Substitutions in a minibinder against a FAST kinase domain protein

The target is FAST kinase domain-containing protein 1, mitochondrial-like, from Contarinia nasturtii.

Target sequence, possibly a single domain: MIVQACLALSYYQVLPLEMIQRVFNIDFITRIEKELSLTSHTQRNPRSILNLVMQLNRSICLNYPEARVPWFQQNFIEAQLVASPPKSNPYTNEIYKMLLSYVGGDKSMIRLNHKTPYGYRIPFVVYFNSQRQLVSPPFDEGPQTLNKVAIIPLPKTPVQFNGRSNKRGIDILQERHLSILGYIVIQICYREWNSIYMDLPGAREEYLQNIFNKYKFLVS

Starting binder: NLLLFNFSSPEARKAFFRVMRLARKLMKHFEYFDDDDDDDEESREEIRKSLEQVIKLLTKLFDAADN

Co-folded model of the target and the binder:
Amino acid sequence: MIVQACLALSYYQVLPLEMIQRVFNIDFITRIEKELSLTSHTQRNPRSILNLVMQLNRSICLNYPEARVPWFQQNFIEAQLVASPPKSNPYTNEIYKMLLSYVGGDKSMIRLNHKTPYGYRIPFVVYFNSQRQLVSPPFDEGPQTLNKVAIIPLPKTPVQFNGRSNKRGIDILQERHLSILGYIVIQICYREWNSIYMDLPGAREEYLQNIFNKYKFLVS
Amino acid sequence: NLLLFNFSSPEARKAFFRVMRLARKLMKHFEYFDDDDDDDEESREEIRKSLEQVIKLLTKLFDAADN
Repeated sequence: MIVQACLALSYYQVLPLEMIQRVFNIDFITRIEKELSLTSHTQRNPRSILNLVMQLNRSICLNYPEARVPWFQQNFIEAQLVASPPKSNPYTNEIYKMLLSYVGGDKSMIRLNHKTPYGYRIPFVVYFNSQRQLVSPPFDEGPQTLNKVAIIPLPKTPVQFNGRSNKRGIDILQERHLSILGYIVIQICYREWNSIYMDLPGAREEYLQNIFNKYKFLVS
Repeated sequence: NLLLFNFSSPEARKAFFRVMRLARKLMKHFEYFDDDDDDDEESREEIRKSLEQVIKLLTKLFDAADN
């Protein structure tokens, strides 16, 4: 599928502007939305194509703002996020428990599985005011002065040829995209969280404290 | 079909399958991308050449579809 080839070029940030303009014009966007709405009843084939097209649209809009490609409609983006619910796992739950302890045990201080209007789902979001004090998440997007912090447990990666447990290309792209969208992004590396240093008493608490201290965030 | 291309030409069909094969390989390499990858210049050069080939072939396919 041509969408997959364009997506690859977009991920490597080498998709030519001319090619973007030939693919993501208004007629193409309108046709995709129309055809996919007509086939939504079947739900098998359209969903995989919808996901690829959503990812490509997102990548182009964020990586190539000069192309002025319009976002898909929000009901389309939300339908894709609802269709792909997050999976629970012990690693993510452990990070949640530590984060909850760090914020004083108040569950209301942590937004869980936040669905962005841009097609990302963020496992944990915490908010700090302009004085860098922890505050409750807003009902809506909140004031622009709020510091929104995305905390993302990265999954265990396959063993790399050099033995490093590193971010995947898609994780680096996620960090870049969420930073463009105004998030302070904290990605927790699986191997670092499960390293022998983290077996020491209080090491995981210190790890989180050091991250928040780096950004000078205050937790009461 | 949701995509733009009519592949009546054998050459266009061949280019399309070449593009799709290259795209799958590039996406697989992207999954293993490491920002600390400092000892594999040959692999980075092969990725660069593949990206150039994908751009070249896609441009030809788009030009053929416009006619």

Every structure and every effect on binding described here comes from calculation, not from experiment.

Design 1. In the starting binder, the first baseline, Phe16 in helix 1 rests on target Met1 and Ile2, and Asp66 in helix 2 forms a salt bridge with target Arg22. What do F16Q and D66E do?

Result: Predicted affinity rises, and this becomes the baseline. Gln16 only grazes target Ile2, while Glu66 keeps the salt bridge. The contacts do not explain the gain.

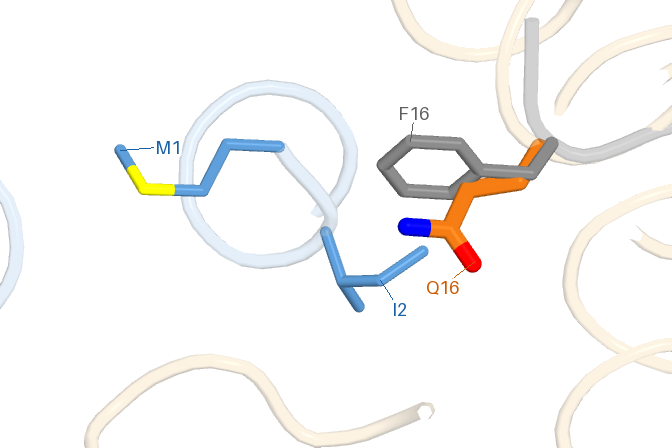
F16Q beside target Met1 and Ile2, with the old side chain gray, the new one orange and target residues blue. Here and below, any dashes link polar atoms that lie close in one sampled model; the text goes by what most predictions agree on, which may be fewer bonds.

Design 2. Binder Phe30 in helix 1 contacts target Tyr11, Tyr12, Gly169, Ile170 and Leu173, with a backbone hydrogen bond to Gly169. Binder Leu51 in helix 2 meets target Tyr12 and Val14. How do F30Q and L51Y fare?

Result: The modelled interface deteriorates. Tyr51 keeps both partners, but Gln30 loses the hydrogen bond and makes only glancing contacts. A polar amide probably cannot replace the ring in this largely hydrophobic patch.

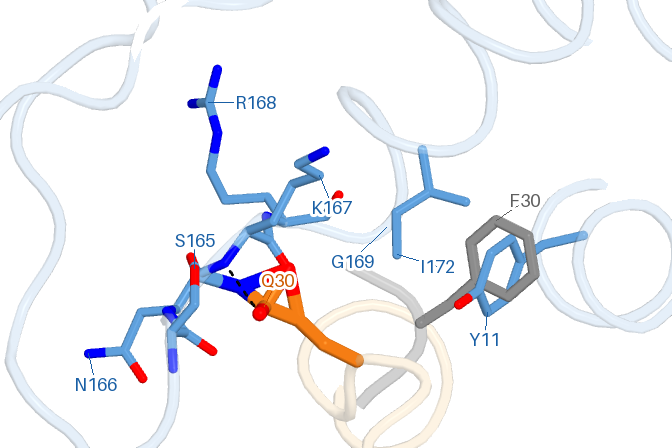
F30Q near target Tyr11, Lys167, Gly169 and Ile172, with the old binder overlaid on the new pose.

Design 3. Binder Leu4, in the N-terminal loop, brushes target Ile2 and Arg31, while Leu51 lies against target Tyr12 and Val14. What follows from L4F and L51F?

Result: The calculation disfavors the pair. Phe4 skims target Met1 and Ile49. Phe51 retains the old contacts, but binder Leu26 and Ile47 lose their packing against target Tyr12, suggesting that the ring crowds its neighbors.

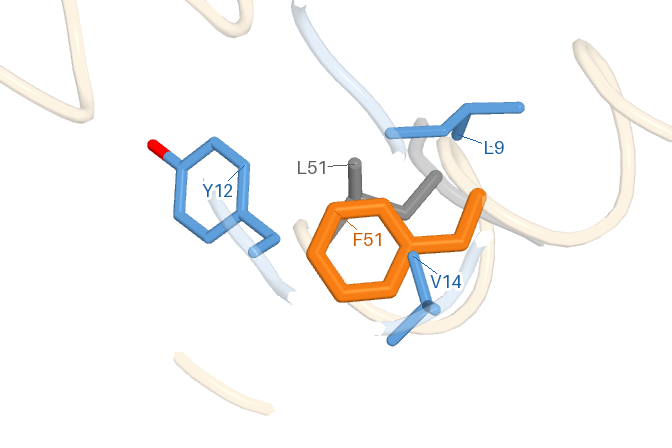
L51F with target Leu9, Tyr12 and Val14.

Design 4. Binder Phe30 spans the target patch around Tyr11 and Gly169, and Ile55 in helix 2 touches target Leu9 and Pro16. What happens with F30E and I55K?

Result: Predicted affinity falls. The binder shifts, and Glu30 keeps only target Tyr11, although Lys55 adds target Val14 and Met19. Placing charges against nonpolar surfaces probably costs more than the added contacts return.

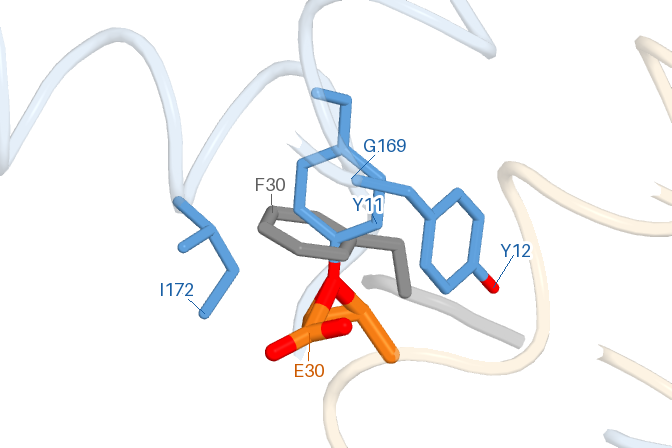
F30E near target Tyr11, Tyr12, Gly169 and Ile172, with the old binder overlaid on the new pose.

Design 5. Along binder helix 2, Leu58 contacts target Ile2, Ala5 and Met19, Leu61 grazes target Ile2, and Glu66 pairs with target Arg22. What is the effect of L58V, L61Y and E66V?

Result: This design is disfavored by the calculation. Val58 reaches only target Met19, Tyr61 has no stable partner, and Val66 trades the salt bridge for a backbone hydrogen bond to target Arg31. Reduced packing and the missing charge pair may both contribute.

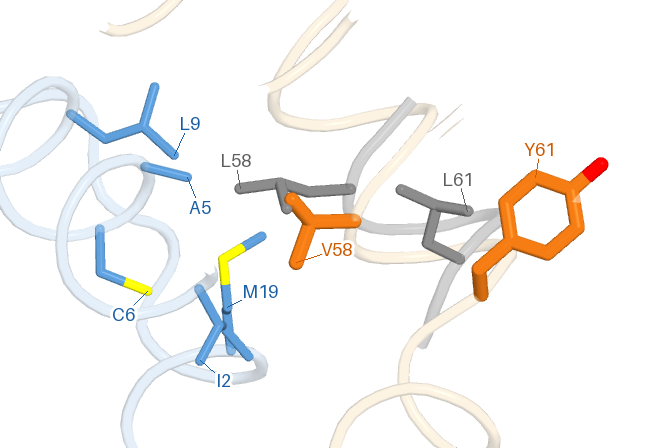
L58V and L61Y with target Ile2, Ala5 and Met19.

Design 6. Binder Phe33, ending helix 1, lies on target Arg168, Gly169 and Ile172, while the adjoining loop residue Asp34 has no lasting contact. Binder Leu58 meets target Ile2, Ala5 and Met19. How do F33Y, D34Y and L58F fare?

Result: The modelled interface improves, and all three substitutions enter the baseline. Tyr33 only brushes target Gln160, but Tyr34 takes over target Gly169 and Ile172. Phe58 adds target Met1 and Val23, and binder Phe5, Gln16 and Val19 also settle against that methionine. Broader nonpolar packing may explain the gain, though no single substitution can be credited.

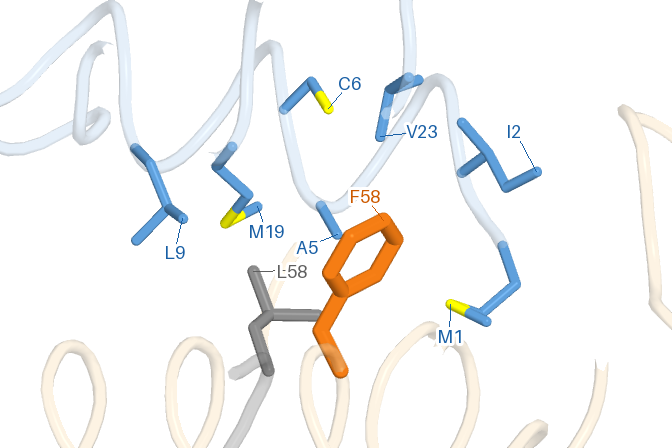
L58F among target Met1, Ile2, Ala5, Met19 and Val23.

Design 7. Binder Met27 in helix 1 touches target Gln4, Leu7, Ala8, Tyr11 and Leu52. Binder Phe58 sits among target Met1, Ile2, Ala5, Met19 and Val23. What do M27I and F58L do?

Result: Predicted affinity is essentially unchanged, so the baseline stays. Ile27 loses target Leu52, and Leu58 loses target Ile2 and Val23. Renewed packing of binder Ala23 on target Ala5, and binder Phe62 on target Met19, may compensate.

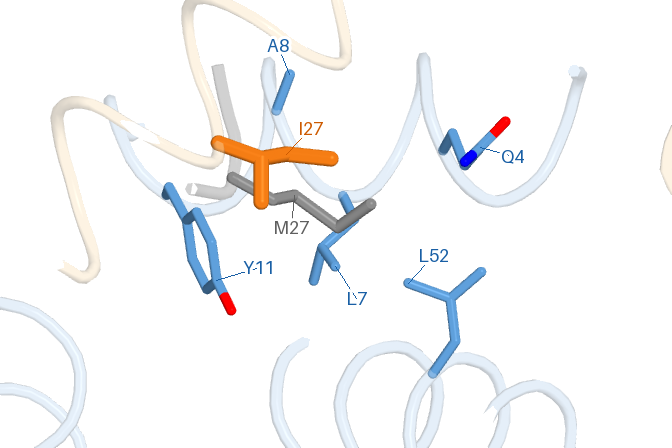
M27I with target Gln4, Leu7, Ala8, Tyr11 and Leu52.

Design 8. Binder loop residue Leu3 nestles against target Ile2, Phe28 and Ile32. In helix 2, Phe62 covers target Arg22 and Val23, and binder Asp63 pairs with that arginine. What comes of L3K, F62L and D63F?

Result: Predicted affinity falls sharply. Lys3 holds no partner, Leu62 keeps only target Val23, and Phe63 leans on target Arg22 without a salt bridge. Losing both a hydrophobic anchor and a charge pair is the likely cause.

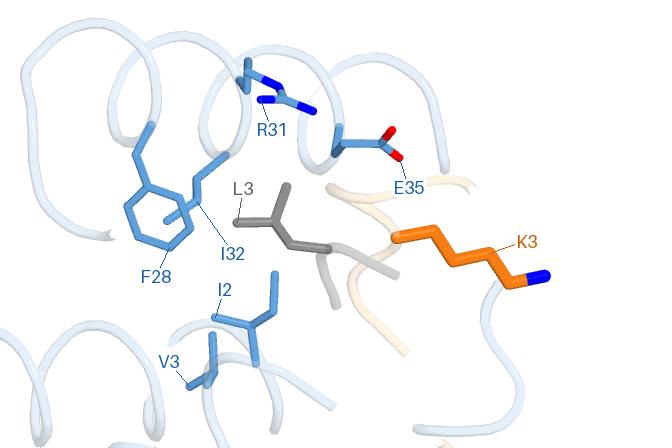
L3K near target Ile2, Phe28 and Ile32.

Design 9. Binder Phe58 occupies the hydrophobic pocket around target Ile2 and Met19, and binder Asp63 bridges to target Arg22. How does the design respond to F58Y and D63E?

Result: The modelled interface deteriorates greatly. Tyr58 retains only target Ile2 and Met19, and Glu63 loses the salt bridge. The pocket may resist a hydroxyl, and the longer acid may be poorly placed.

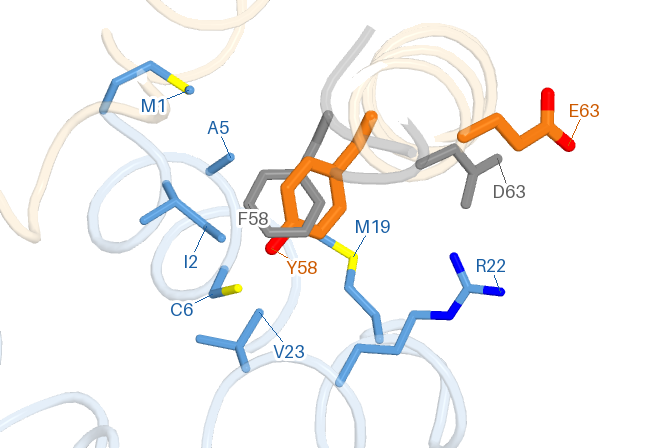
F58Y and D63E with target Ile2, Met19, Arg22 and Val23.

Design 10. Binder Asn1 has no stable contact, while Leu2 touches target Gln4 and Ile49 and shares a backbone hydrogen bond with target Met1. What do N1W and L2E bring?

Result: The calculation strongly disfavors them. Trp1 finds target Ile32, but Glu2 disengages, and binder Phe5 and Phe58 lose target Met1. The charge plausibly unseats the loop.

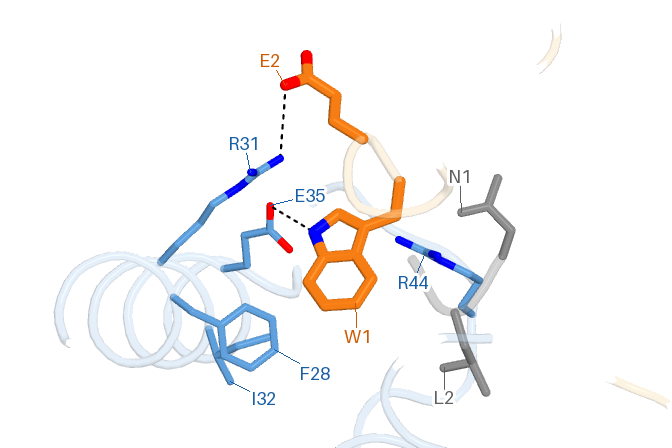
N1W and L2E near target Phe28, Arg31, Ile32 and Glu35, with the old binder overlaid on the new pose.

Design 11. In binder helix 1, Ala23 sits against target Gln4, which binder Arg24 just reaches. What happens with A23R and R24K?

Result: Predicted affinity falls steeply. The binder cannot be placed reliably, so its new contacts are unknown. Arginine may be too large for the space that alanine occupies.

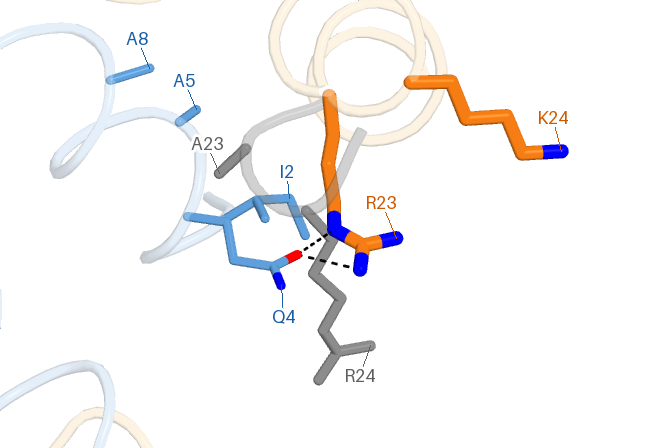
A23R and R24K with target Ile2, Gln4, Ala5 and Ala8.

Design 12. Binder Phe30 contacts target Tyr11, Tyr12, Gly169 and Ile170, and binder Phe62 covers target Arg22 and Val23. How do F30E and F62M fare?

Result: The modelled interface deteriorates severely, leaving no dependable binding arrangement. All three designs with a polar residue at binder position 30 lose ground, which implicates the missing ring, although each carries another substitution.

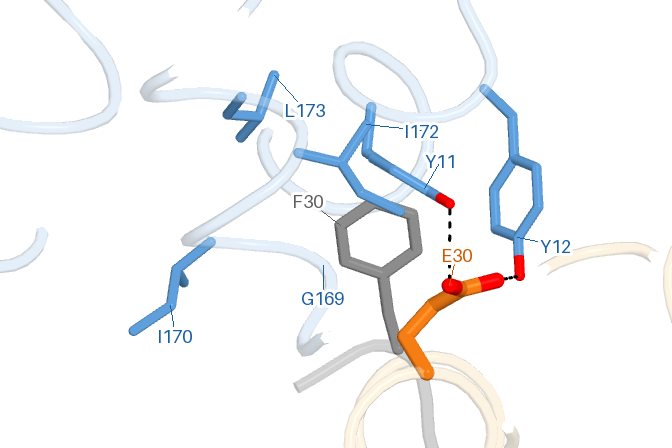
F30E with target Tyr11, Tyr12, Gly169 and Ile170.

Design 13. Binder Leu2 engages target Met1, Gln4 and Ile49, and binder Phe58 reaches from target Met1 to Val23 across its pocket. What follows from L2I and F58Y?

Result: There is a large fall in predicted affinity. Ile2 of the binder has no lasting contact. Tyr58 hydrogen-bonds to the backbone of target Ile2 but loses target Met1 and Val23. The loop may need leucine's shape, and the new bond may not repay burying a hydroxyl.

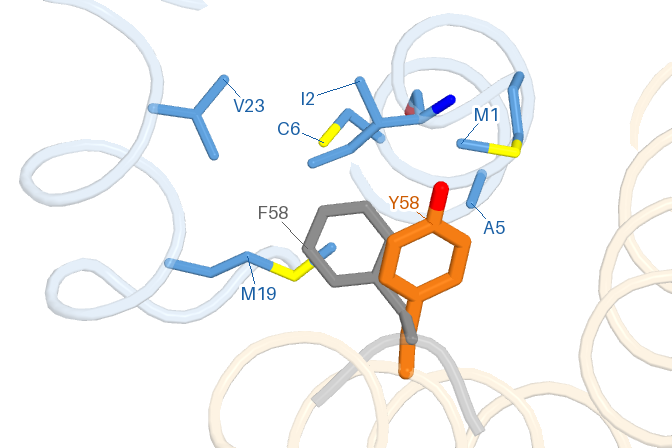
F58Y among target Met1, Ile2, Ala5, Met19 and Val23.

Design 14. Binder Leu3 contacts target Ile2, Phe28 and Ile32. In helix 1, Leu26 lies on target Ala8 and Tyr12, with a backbone hydrogen bond to the latter, and Glu31 skims target Tyr11, Arg168 and Gly169. What do L3E, L26M and E31D do?

Result: They are heavily disfavored by the calculation, and no trustworthy placement emerges. As in design 8, a charge at binder position 3 would face a hydrophobic patch, making L3E the leading suspect.

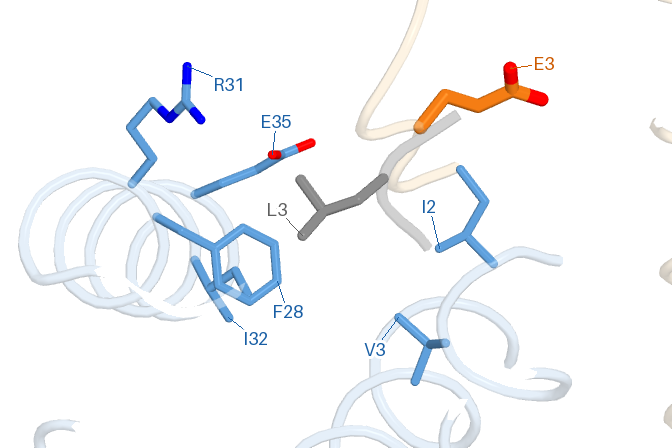
L3E near target Ile2, Phe28 and Ile32.

Design 15. Binder Met27 touches target Gln4, Leu7, Ala8, Tyr11 and Leu52, and binder Phe62 rests on target Arg22 and Val23. What is the effect of M27I and F62L?

Result: Predicted affinity rises, and both join the baseline. Ile27 keeps every partner except target Leu52, and Leu62 keeps both. These side chains may fit more easily, but the contacts show no clear reason. Each appears earlier in a design that brings no gain, so a combined outcome is no verdict on its parts.

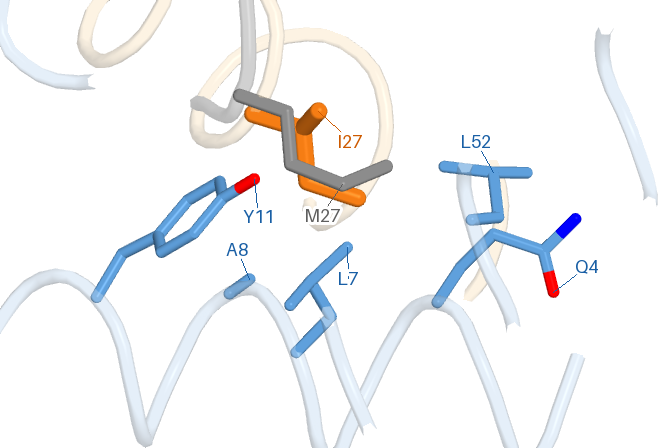
M27I beside target Gln4, Leu7, Ala8, Tyr11 and Leu52.

Design 16. Binder Leu4 in the loop and Met20 in helix 1 both touch target Met1, while binder Arg13 has no stable partner. How do L4Y, R13Q and M20L fare?

Result: The modelled interface holds about level, and the baseline is kept. Tyr4 and Leu20 still meet target Met1, Leu20 adds target Gln4, and Gln13 stays free. These positions seem to tolerate some variation.

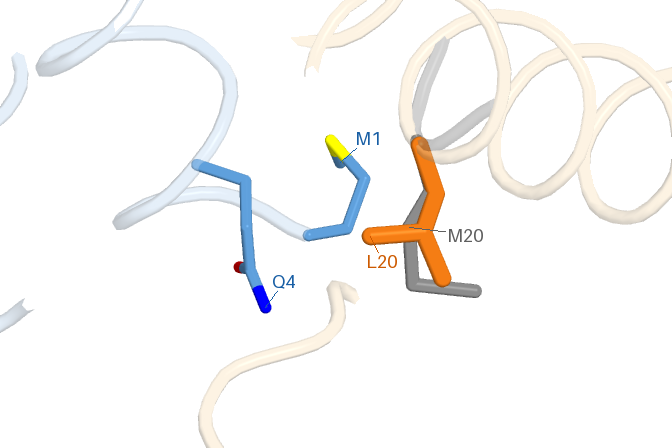
M20L with target Met1 and Gln4.

The best overall is design 15, carrying F16Q, M27I, F33Y, D34Y, L58F, F62L and D66E. Its interface is confidently modelled, and its predicted affinity is far above that of the starting binder.

Final binder: NLLLFNFSSPEARKAQFRVMRLARKLIKHFEYYYDDDDDDEESREEIRKSLEQVIKLFTKLLDAAEN

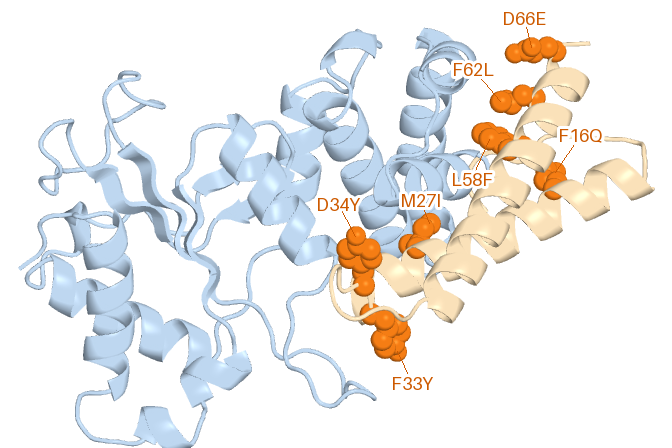
The final complex, with the target pale blue, the binder pale orange and side chains that differ from the start as orange spheres.

Against this target, the predictions favor hydrophobic anchors with charge pairs alongside, though each preference is inferred from combined substitutions. In the binder's N-terminal loop, they favor Leu2 against target Ile49 and Leu3 against target Ile2, Phe28 and Ile32. Along helix 1, they favor a small residue at 23, aliphatic side chains at 26 and 27, and Phe30 against target Tyr11, Tyr12 and Gly169, followed by an aromatic residue at 34 covering target Ile172. In helix 2, they favor Leu51, Ile55, phenylalanine or possibly leucine at 58, and leucine at 62, with Asp63 and Glu66 pairing with target Arg22.

The calculation disfavors designs with charges at binder positions 2, 3, 30 or 55, glutamine at 30, arginine at 23, an aromatic ring at 51, valine or tyrosine at 58, or a lost salt bridge to target Arg22.